Target, isochorismatase hydrolase from Simiduia: MAVNWIQAALVIIDVQKAIDADYWHKQGARNNPEAEQVIARLLEYWRSRHWPIVHVRHSSHSPESAYHARSPGFAFKLKVQTGVKELVVTKRENSGFVNTSLHAELKQLRCDKLVICGVTTNHSVDATVRHARALGYAVRLVTDGCAAFPLALPSGDMVSAQQVHDIFCANLACEYAELVTSDQLMA

Starting design, a 68-residue minibinder: SIPVLIAGIQDQIAVLEEQLEAAREALALAAQGVDQGEGFEVEEEEDLEKAVEAQIARLRERLAALQQ

Backbone model:
């Protein structure tokens, strides 16, 4: 029932300065260059309703990674800064649930419905959506609030960022999530 | 469960303390005139320092409440 998504938790994945690091630039431009602006609007919408917000961030084990806690890349991007009482969960694996308190936090909030956005569509977003569904959450994936980068196939051929994003969204829609846009959520 | 929440909060404090140390080191070096790289801004880094300190303080308060 679409109407029963009142007070769903907004879960924002890995929107850290590290996503702009040279490693990702060498792969080519991402799709959805406005994704952070979409997420900022979702944050404003959620905050005005006092609905639950969880910020998930990645902390790499590798000291050389832009996602390492000591790297400037670890910080949240300015457009998606945390609010005073909003939850922050730090993960070291692709899924936001692995070896974290995310599930325990969501249960304490009595949330069984998640609205997920962030980066990248085919890594941490994908892993977290699949894991959430396996734990019994109902999931909506905000397609215009997610982004991916180009991928090289084993053949050497490149798949564009938009194609990567579309394929992973399509796969997730099969049995893991309902696909939505930010306009549909905020209508 | 309470033990999972406690362990998660402790881990997050440890990670934030690493971030805080790095921010403080960068600010100290910048104050000495050492180039911190392209994109580094003192005011932004000072804001980050304050935000991370506040996050740690809130987490410590929450941890104390859960441990009672």
């Amino acid at each position: 029932m679409a109407v029963n998504w009142i007070q769903a938790a907004l879960v924002i994945i890995d929107v850290q300065k590290a996503i702009d690091a040279d490693y990702w630039h060498k792969q080519g431009a991402r799709n959805n260059p406005e994704a952070e602006q979409v997420i900022a609007r979702l944050l404003e919408y959620w905050r005005s309703r006092h609905w639950p917000i969880v910020h998930v961030r990645h902390s790499s084990h590798s000291p050389e990674s832009a996602y390492h806690a000591r790297s400037p890349g670890f910080a949240f991007k300015l457009k998606v800064q945390t609010g005073v009482k909003e939850l922050v969960v730090t993960k070291r694996e692709n899924s936001g649930f692995v070896n974290t308190s995310l599930h325990a936090e969501l249960k304490q909030l009595r949330c069984d419905k998640l609205v997920i956005c962030g980066v990248t569509t085919n890594h941490s977003v994908d892993a977290t959506v699949r894991h959430a569904r396996a734990l019994g959450y109902a999931v909506r994936l905000v397609t215009d609030g997610c982004a991916a980068f180009p991928l090289a196939l084993p053949s050497g051929d490149m798949v564009s960022a938009q194609q990567v994003h579309d394929i992973f969204c399509a796969n997730l829609a099969c049995e893991y999530a309902e696909l939505v846009t930010s306009d549909q959520l905020m209508a | 469960s309470i033990p999972v929440l406690i362990a998660g909060i402790q881990d997050q404090i440890a990670v934030l303390e690493e971030q805080l140390e790095a921010a403080r080191e960068a600010l100290a070096l910048a104050a000495q005139g050492v180039d911190q790289g392209e994109g580094f801004e003192v005011e932004e880094e000072e804001d980050l320092e304050k935000a991370v300190e506040a996050q740690i303080a809130r987490l410590r308060e929450r941890l104390a409440a859960l441990q009672q």

The site combined exposed hydrophobic side chains with scattered charges, many of them on loops. The binder's first helix ran from the target's helical Ser101, Ala104 and Glu105, across the strand bearing Val88 and Thr90, to Phe74 and Arg70. Its second helix reached target Lys17, Ala75, Val84, Lys85, Glu105 and Gln108.

All structures were computed, and each outcome came from comparing predicted interfaces, with nothing measured.

## Design 1: Gln19→Phe

Gln19→Phe, in the first helix, sharply reduced predicted binding. Glutamine had rested against target Phe74, and the new ring kept that contact and added Ala69. On the other helix, however, binder Arg58 lost its packing and backbone hydrogen bond with target Val84, suggesting that the ring disturbed the wider fit.

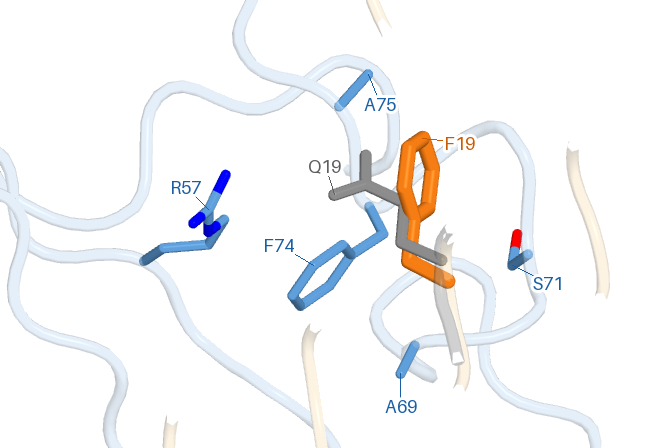
Gln19→Phe, with the old side chain gray, the new one orange, and target residues including Ala69 and Phe74 blue. The close-ups each come from a single predicted structure, whose polar contacts are dashed; the discussion ignores those that don't recur across predictions.

## Design 2: Leu16→Pro

Leu16→Pro came out far behind in the prediction. Both residues only grazed target Arg57, but proline lacks a backbone NH and probably distorted the first helix. Along that helix, Val4 left target Ser101, Asp11 lost its salt bridge to target Arg92, and Gln12 moved its hydrogen bond from the backbone of target Val88 to that of Thr90.

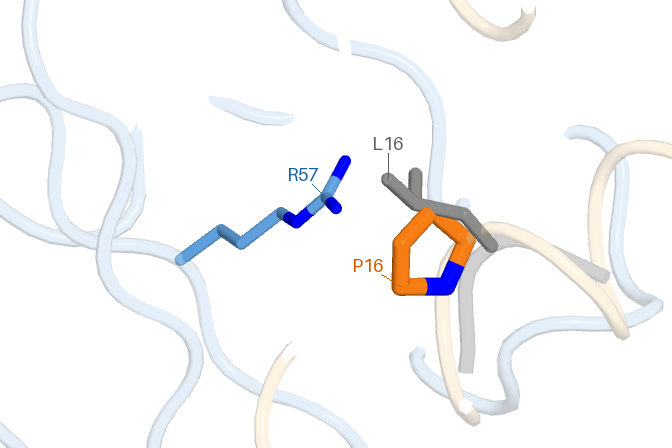
Leu16→Pro beside target Arg57.

## Design 3: Gln19→Ile

With Gln19→Ile, computed binding went down. Isoleucine touched target Ala69 as well as Phe74, but the binder shifted. Its Leu5 and Gln12 gained contacts, while Val4 came off target Ser101 and Ala104 and Asp11 parted from target Arg92. Extra hydrophobic contact at position 19 again brought no net benefit.

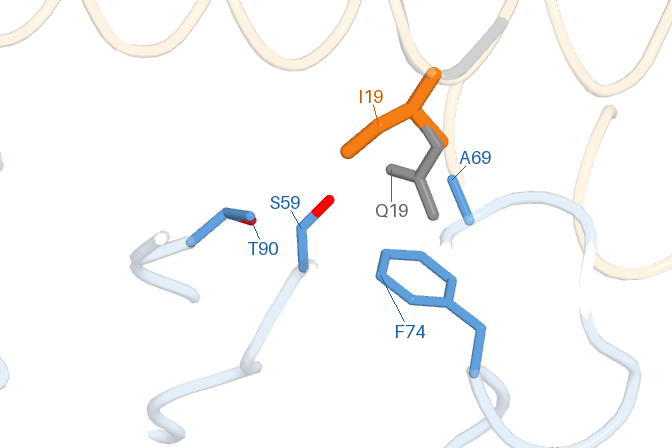
Gln19→Ile near target Ala69 and Phe74, with the old binder superimposed on the new pose.

## Design 4: Gln12→Tyr

Predicted binding was greatly reduced by Gln12→Tyr. This first-helix glutamine had lain against target Val88 and hydrogen-bonded to its backbone. The variant had no reliable placement, so I can only infer that a bulky ring was a poor substitute for an amide beside the strand.

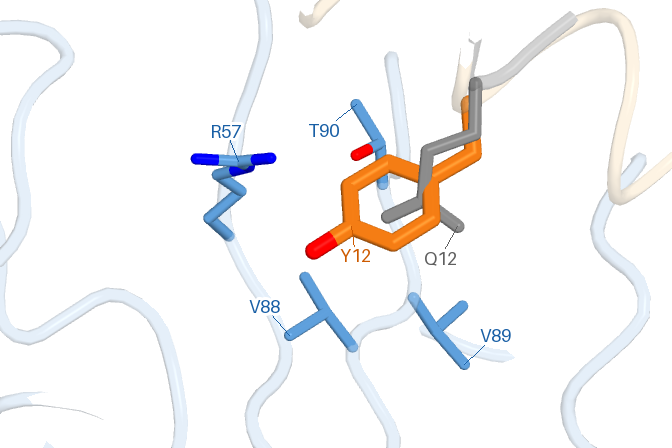
Gln12→Tyr overlaid on the baseline pose, near target Val88, Val89 and Thr90.

## Design 5: Ala22→Glu

Ala22→Glu fell far behind the baseline in the prediction. Alanine had sat against target Arg70, which already paired with binder Glu21 and Glu25. A third acid on this stretch of the first helix may have crowded the spot or repelled its neighbours, though the pose was too uncertain to tell.

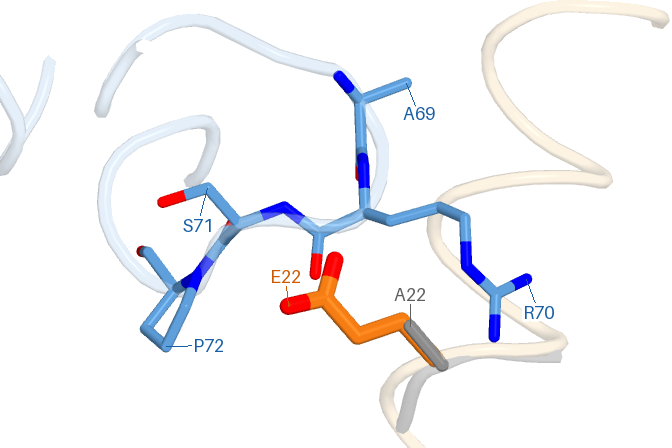
Ala22→Glu placed on the baseline pose, beside target Arg70 and Pro72.

## Design 6: Ala51→Leu

Ala51→Leu, in the second helix, improved predicted binding. Alanine had made no consistent contact, whereas leucine reached target Gln81 and Val84. Binder Ala54 also settled against Val84, and binder Gln55 hydrogen-bonded to target Thr82. Better coverage of this loop apparently outweighed losing the bond from binder Arg58 to the Val84 backbone. This design became the baseline.

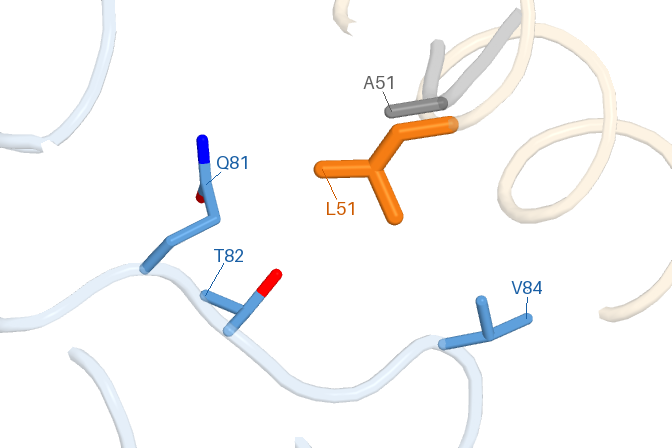
Ala51→Leu with target Gln81, Thr82 and Val84.

## Design 7: Gln19→Val

Computed binding dropped steeply when Gln19→Val was added to the Leu51 baseline. No dependable pose emerged to show what replaced glutamine's contact with target Phe74. Valine is short, nonpolar and less comfortable in a helix, any of which could have mattered.

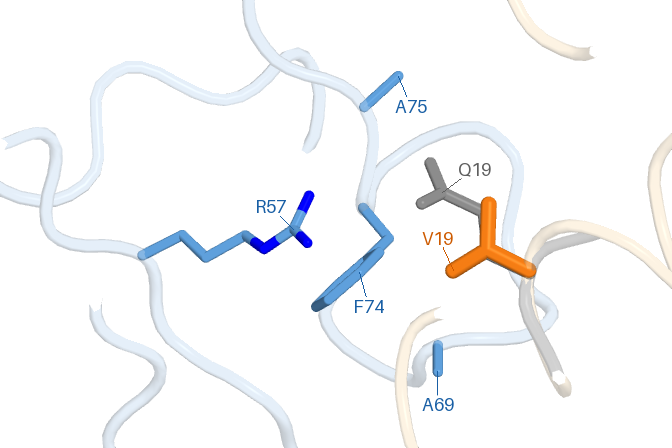
Gln19→Val superimposed on the baseline pose, near target Arg57 and Phe74.

## Design 8: Gln55→Leu

Gln55→Leu left predicted binding essentially unchanged. This second-helix position exchanged a hydrogen bond to target Thr82 for hydrophobic contact with Val84, seemingly an even trade. The baseline kept glutamine.

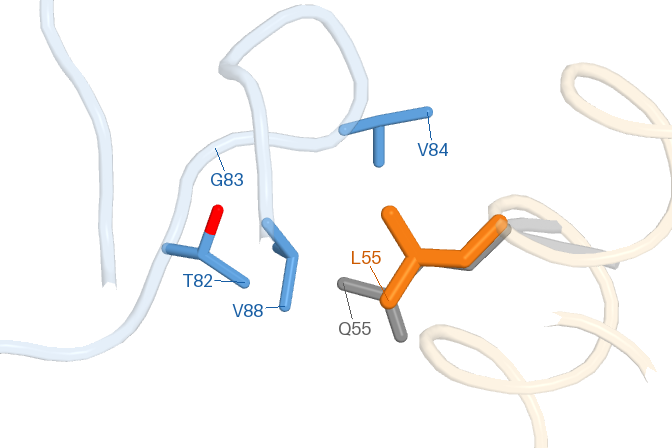
Gln55→Leu alongside target Thr82, Gly83 and Val84.

## Design 9: Val15→Trp

The Val15→Trp mutation came out well behind in the prediction. Valine had nestled against target Phe74 and Thr90, while tryptophan lay against Ala69 instead. Binder Leu51 gained target Gly83, but Gln19 lost target Phe74, and the salt bridges from binder Asp11 and Glu21 to target Arg92 and Arg70 broke. The indole was probably too large to let the first helix seat properly.

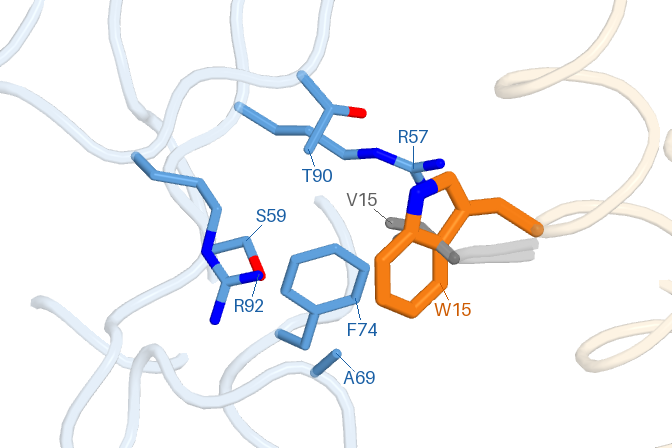
Val15→Trp among target Ala69, Phe74, Thr90 and Arg92.

## Design 10: Asp11→Glu

Asp11→Glu lowered computed binding. Either acid formed a salt bridge from the first helix to target Arg92, so the contacts did not explain the preference for the shorter one.

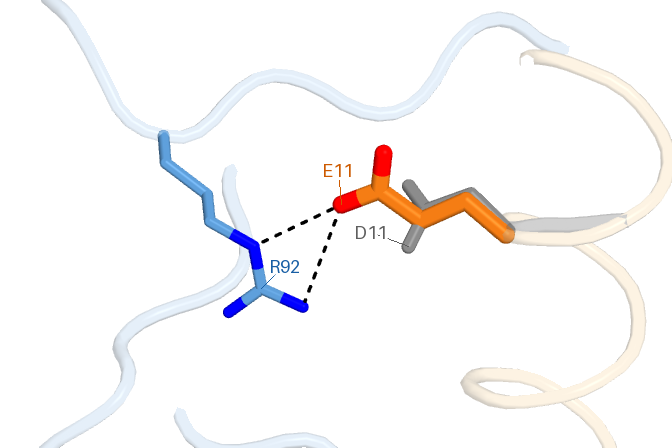
Asp11→Glu next to target Arg92.

## Design 11: Glu44→Leu

After Glu44→Leu, predicted binding was much reduced. In the baseline, this second-helix glutamate had both paired with target Lys17 and leaned on Leu78. Leucine preserved only the Leu78 contact, which pointed to the charge pair as the valuable part.

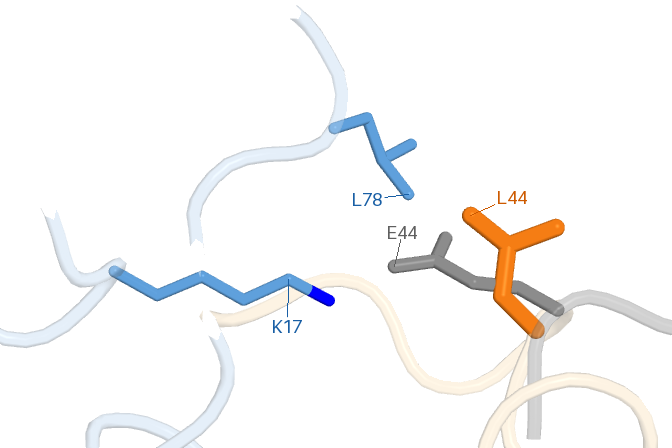
Glu44→Leu with target Lys17 and Leu78.

## Design 12: Leu5→Ile

Leu5→Ile, early in the first helix, trailed the baseline in the prediction. Isoleucine retained leucine's contacts with target Ala104 and Glu105 and added Gln108, but binder Arg62 lost its hydrogen bond to that same Gln108. The different branching may have displaced a more useful interaction.

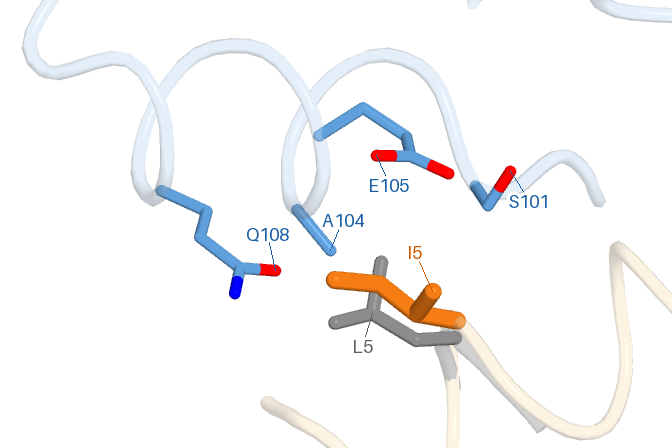
Leu5→Ile near target Ala104, Glu105 and Gln108.

## Design 13: Gln19→Arg

Gln19→Arg sent computed binding far down. Arginine added target Ala69 to the existing Phe74 contact, and binder Arg58 regained its bond to the target Val84 backbone. However, binder Leu51 and Ala54 both lost Val84, and Glu44 left target Leu78. With aromatic, branched and positively charged replacements all behind, position 19 seemed to favor glutamine's particular size and neutral amide.

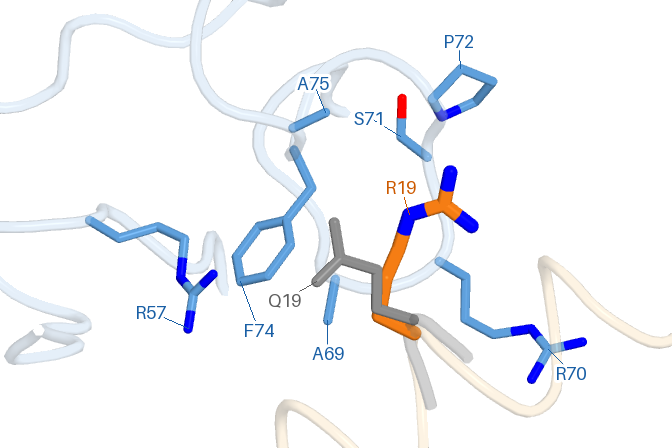
Gln19→Arg amid target Arg57, Ala69 and Phe74.

## Design 14: Arg62→Thr

A large reduction in predicted binding followed Arg62→Thr. From late in the second helix, arginine had made a salt bridge with target Glu105 and a hydrogen bond to Gln108. Short, uncharged threonine presumably could not replace these, although the variant could not be placed with confidence.

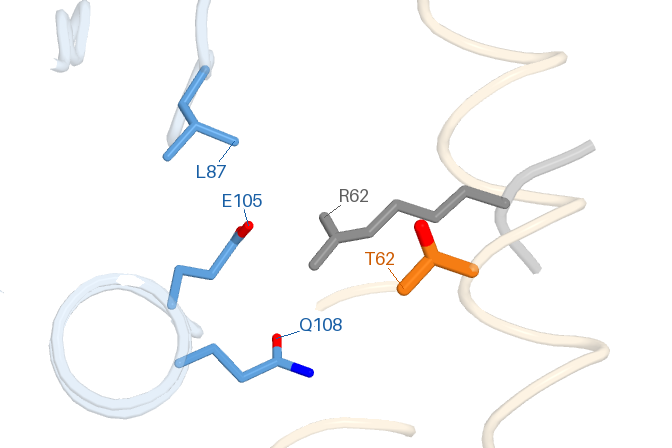
Arg62→Thr overlaid on the baseline pose, with target Leu87, Glu105 and Gln108.

## Design 15: Ala54→Gly

Computed binding declined with Ala54→Gly. Removing the methyl group ended this position's contact with target Val84. Binder Leu51 lost Val84 too, and Glu44 slipped off target Leu78, so glycine's flexibility may also have loosened the second helix.

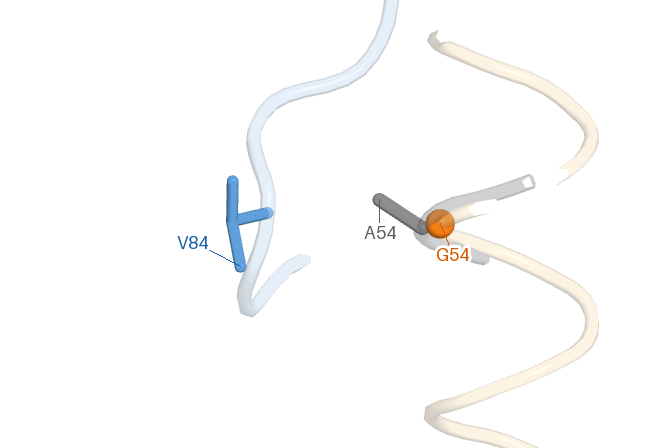
Ala54→Gly beside target Val84.

## Design 16: Ala26→Arg

Ala26→Arg came out ahead in the prediction. Alanine had no lasting contact from this first-helix position, but arginine hydrogen-bonded to the backbone of target Arg70 and lay against Pro72. Its length and hydrogen-bond donors likely let it use a carbonyl that alanine could not. The mutation joined Leu51 in the baseline.

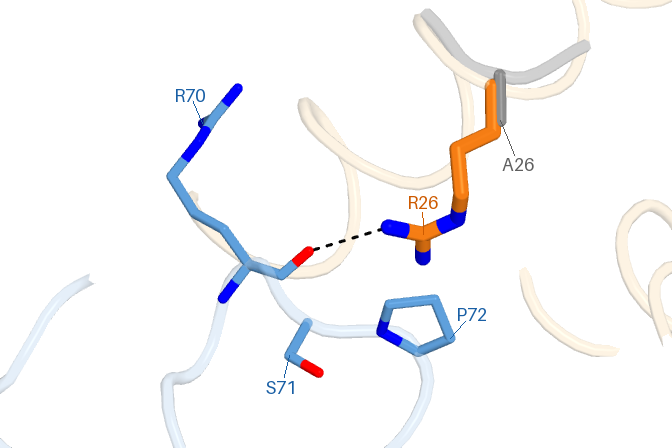
Ala26→Arg with target Arg70, Ser71 and Pro72.

## Design 17: Leu16→Val

Leu16→Val reduced predicted binding. Like leucine, valine only brushed target Arg57, but binder Gln19 lost the hydrogen bond it made to Arg57 in this baseline. Taken with the proline result, this suggested that leucine supported the helix and positioned its neighbours.

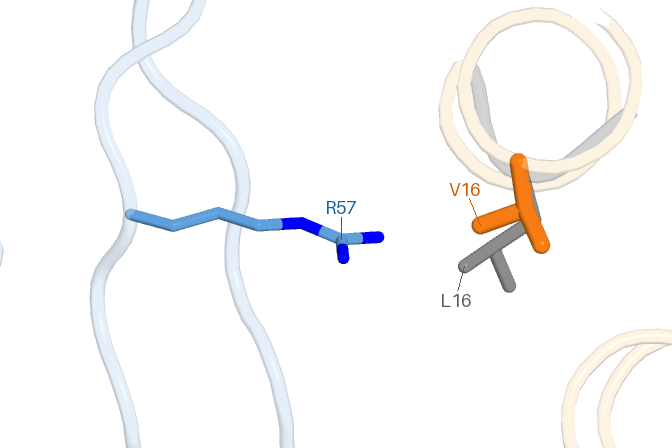
Leu16→Val near target Arg57.

## The best design and what the target favored

The best design carried Ala26→Arg and Ala51→Leu, and came out far ahead of the start, with a confidently predicted interface.

Final sequence: SIPVLIAGIQDQIAVLEEQLEAARERLALAAQGVDQGEGFEVEEEEDLEKLVEAQIARLRERLAALQQ

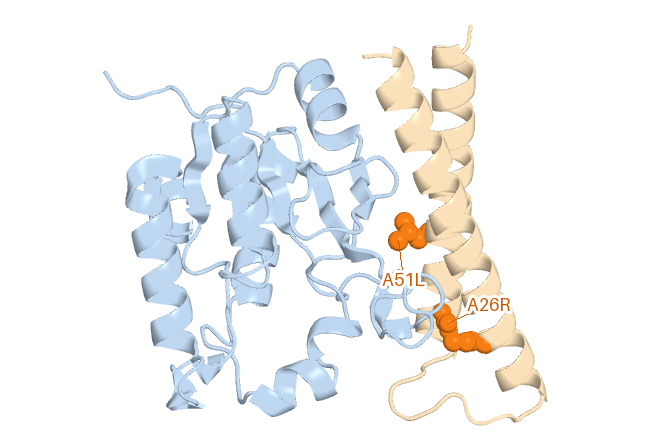
The final complex, with the target pale blue, the binder pale orange, and binder Arg26 and Leu51 as orange spheres.

On the first helix, the predictions favored aliphatic side chains of the proper shape: Val4 and Leu5 against the target helix around Ala104, compact Val15 against target Phe74 and Thr90, and Leu16 in apparent support. They preferred glutamine at 12, bonding to target Val88 and Thr90, and at 19, bonding to target Arg57 beside Phe74. Around target Arg70, the best arrangement had a small binder Ala22, acids at 21 and 25, and a long Arg26 reaching the backbone.

On the second helix, they favored Leu51 and Ala54 covering target Val84, while position 55 accepted glutamine or leucine. Across both helices, matched charges were preferred: binder Asp11, Glu44 and Arg62 facing target Arg92, Lys17 and Glu105, respectively.

The predictions argued against large aromatics at binder positions 12, 15 and 19, glutamate at 22, proline at 16, glycine at 54, and removing the charge at 44 or 62. Even conservative swaps at 5, 11 and 16 fell behind. Larger side chains helped predicted binding only where they replaced an alanine that had no steady contact with the target.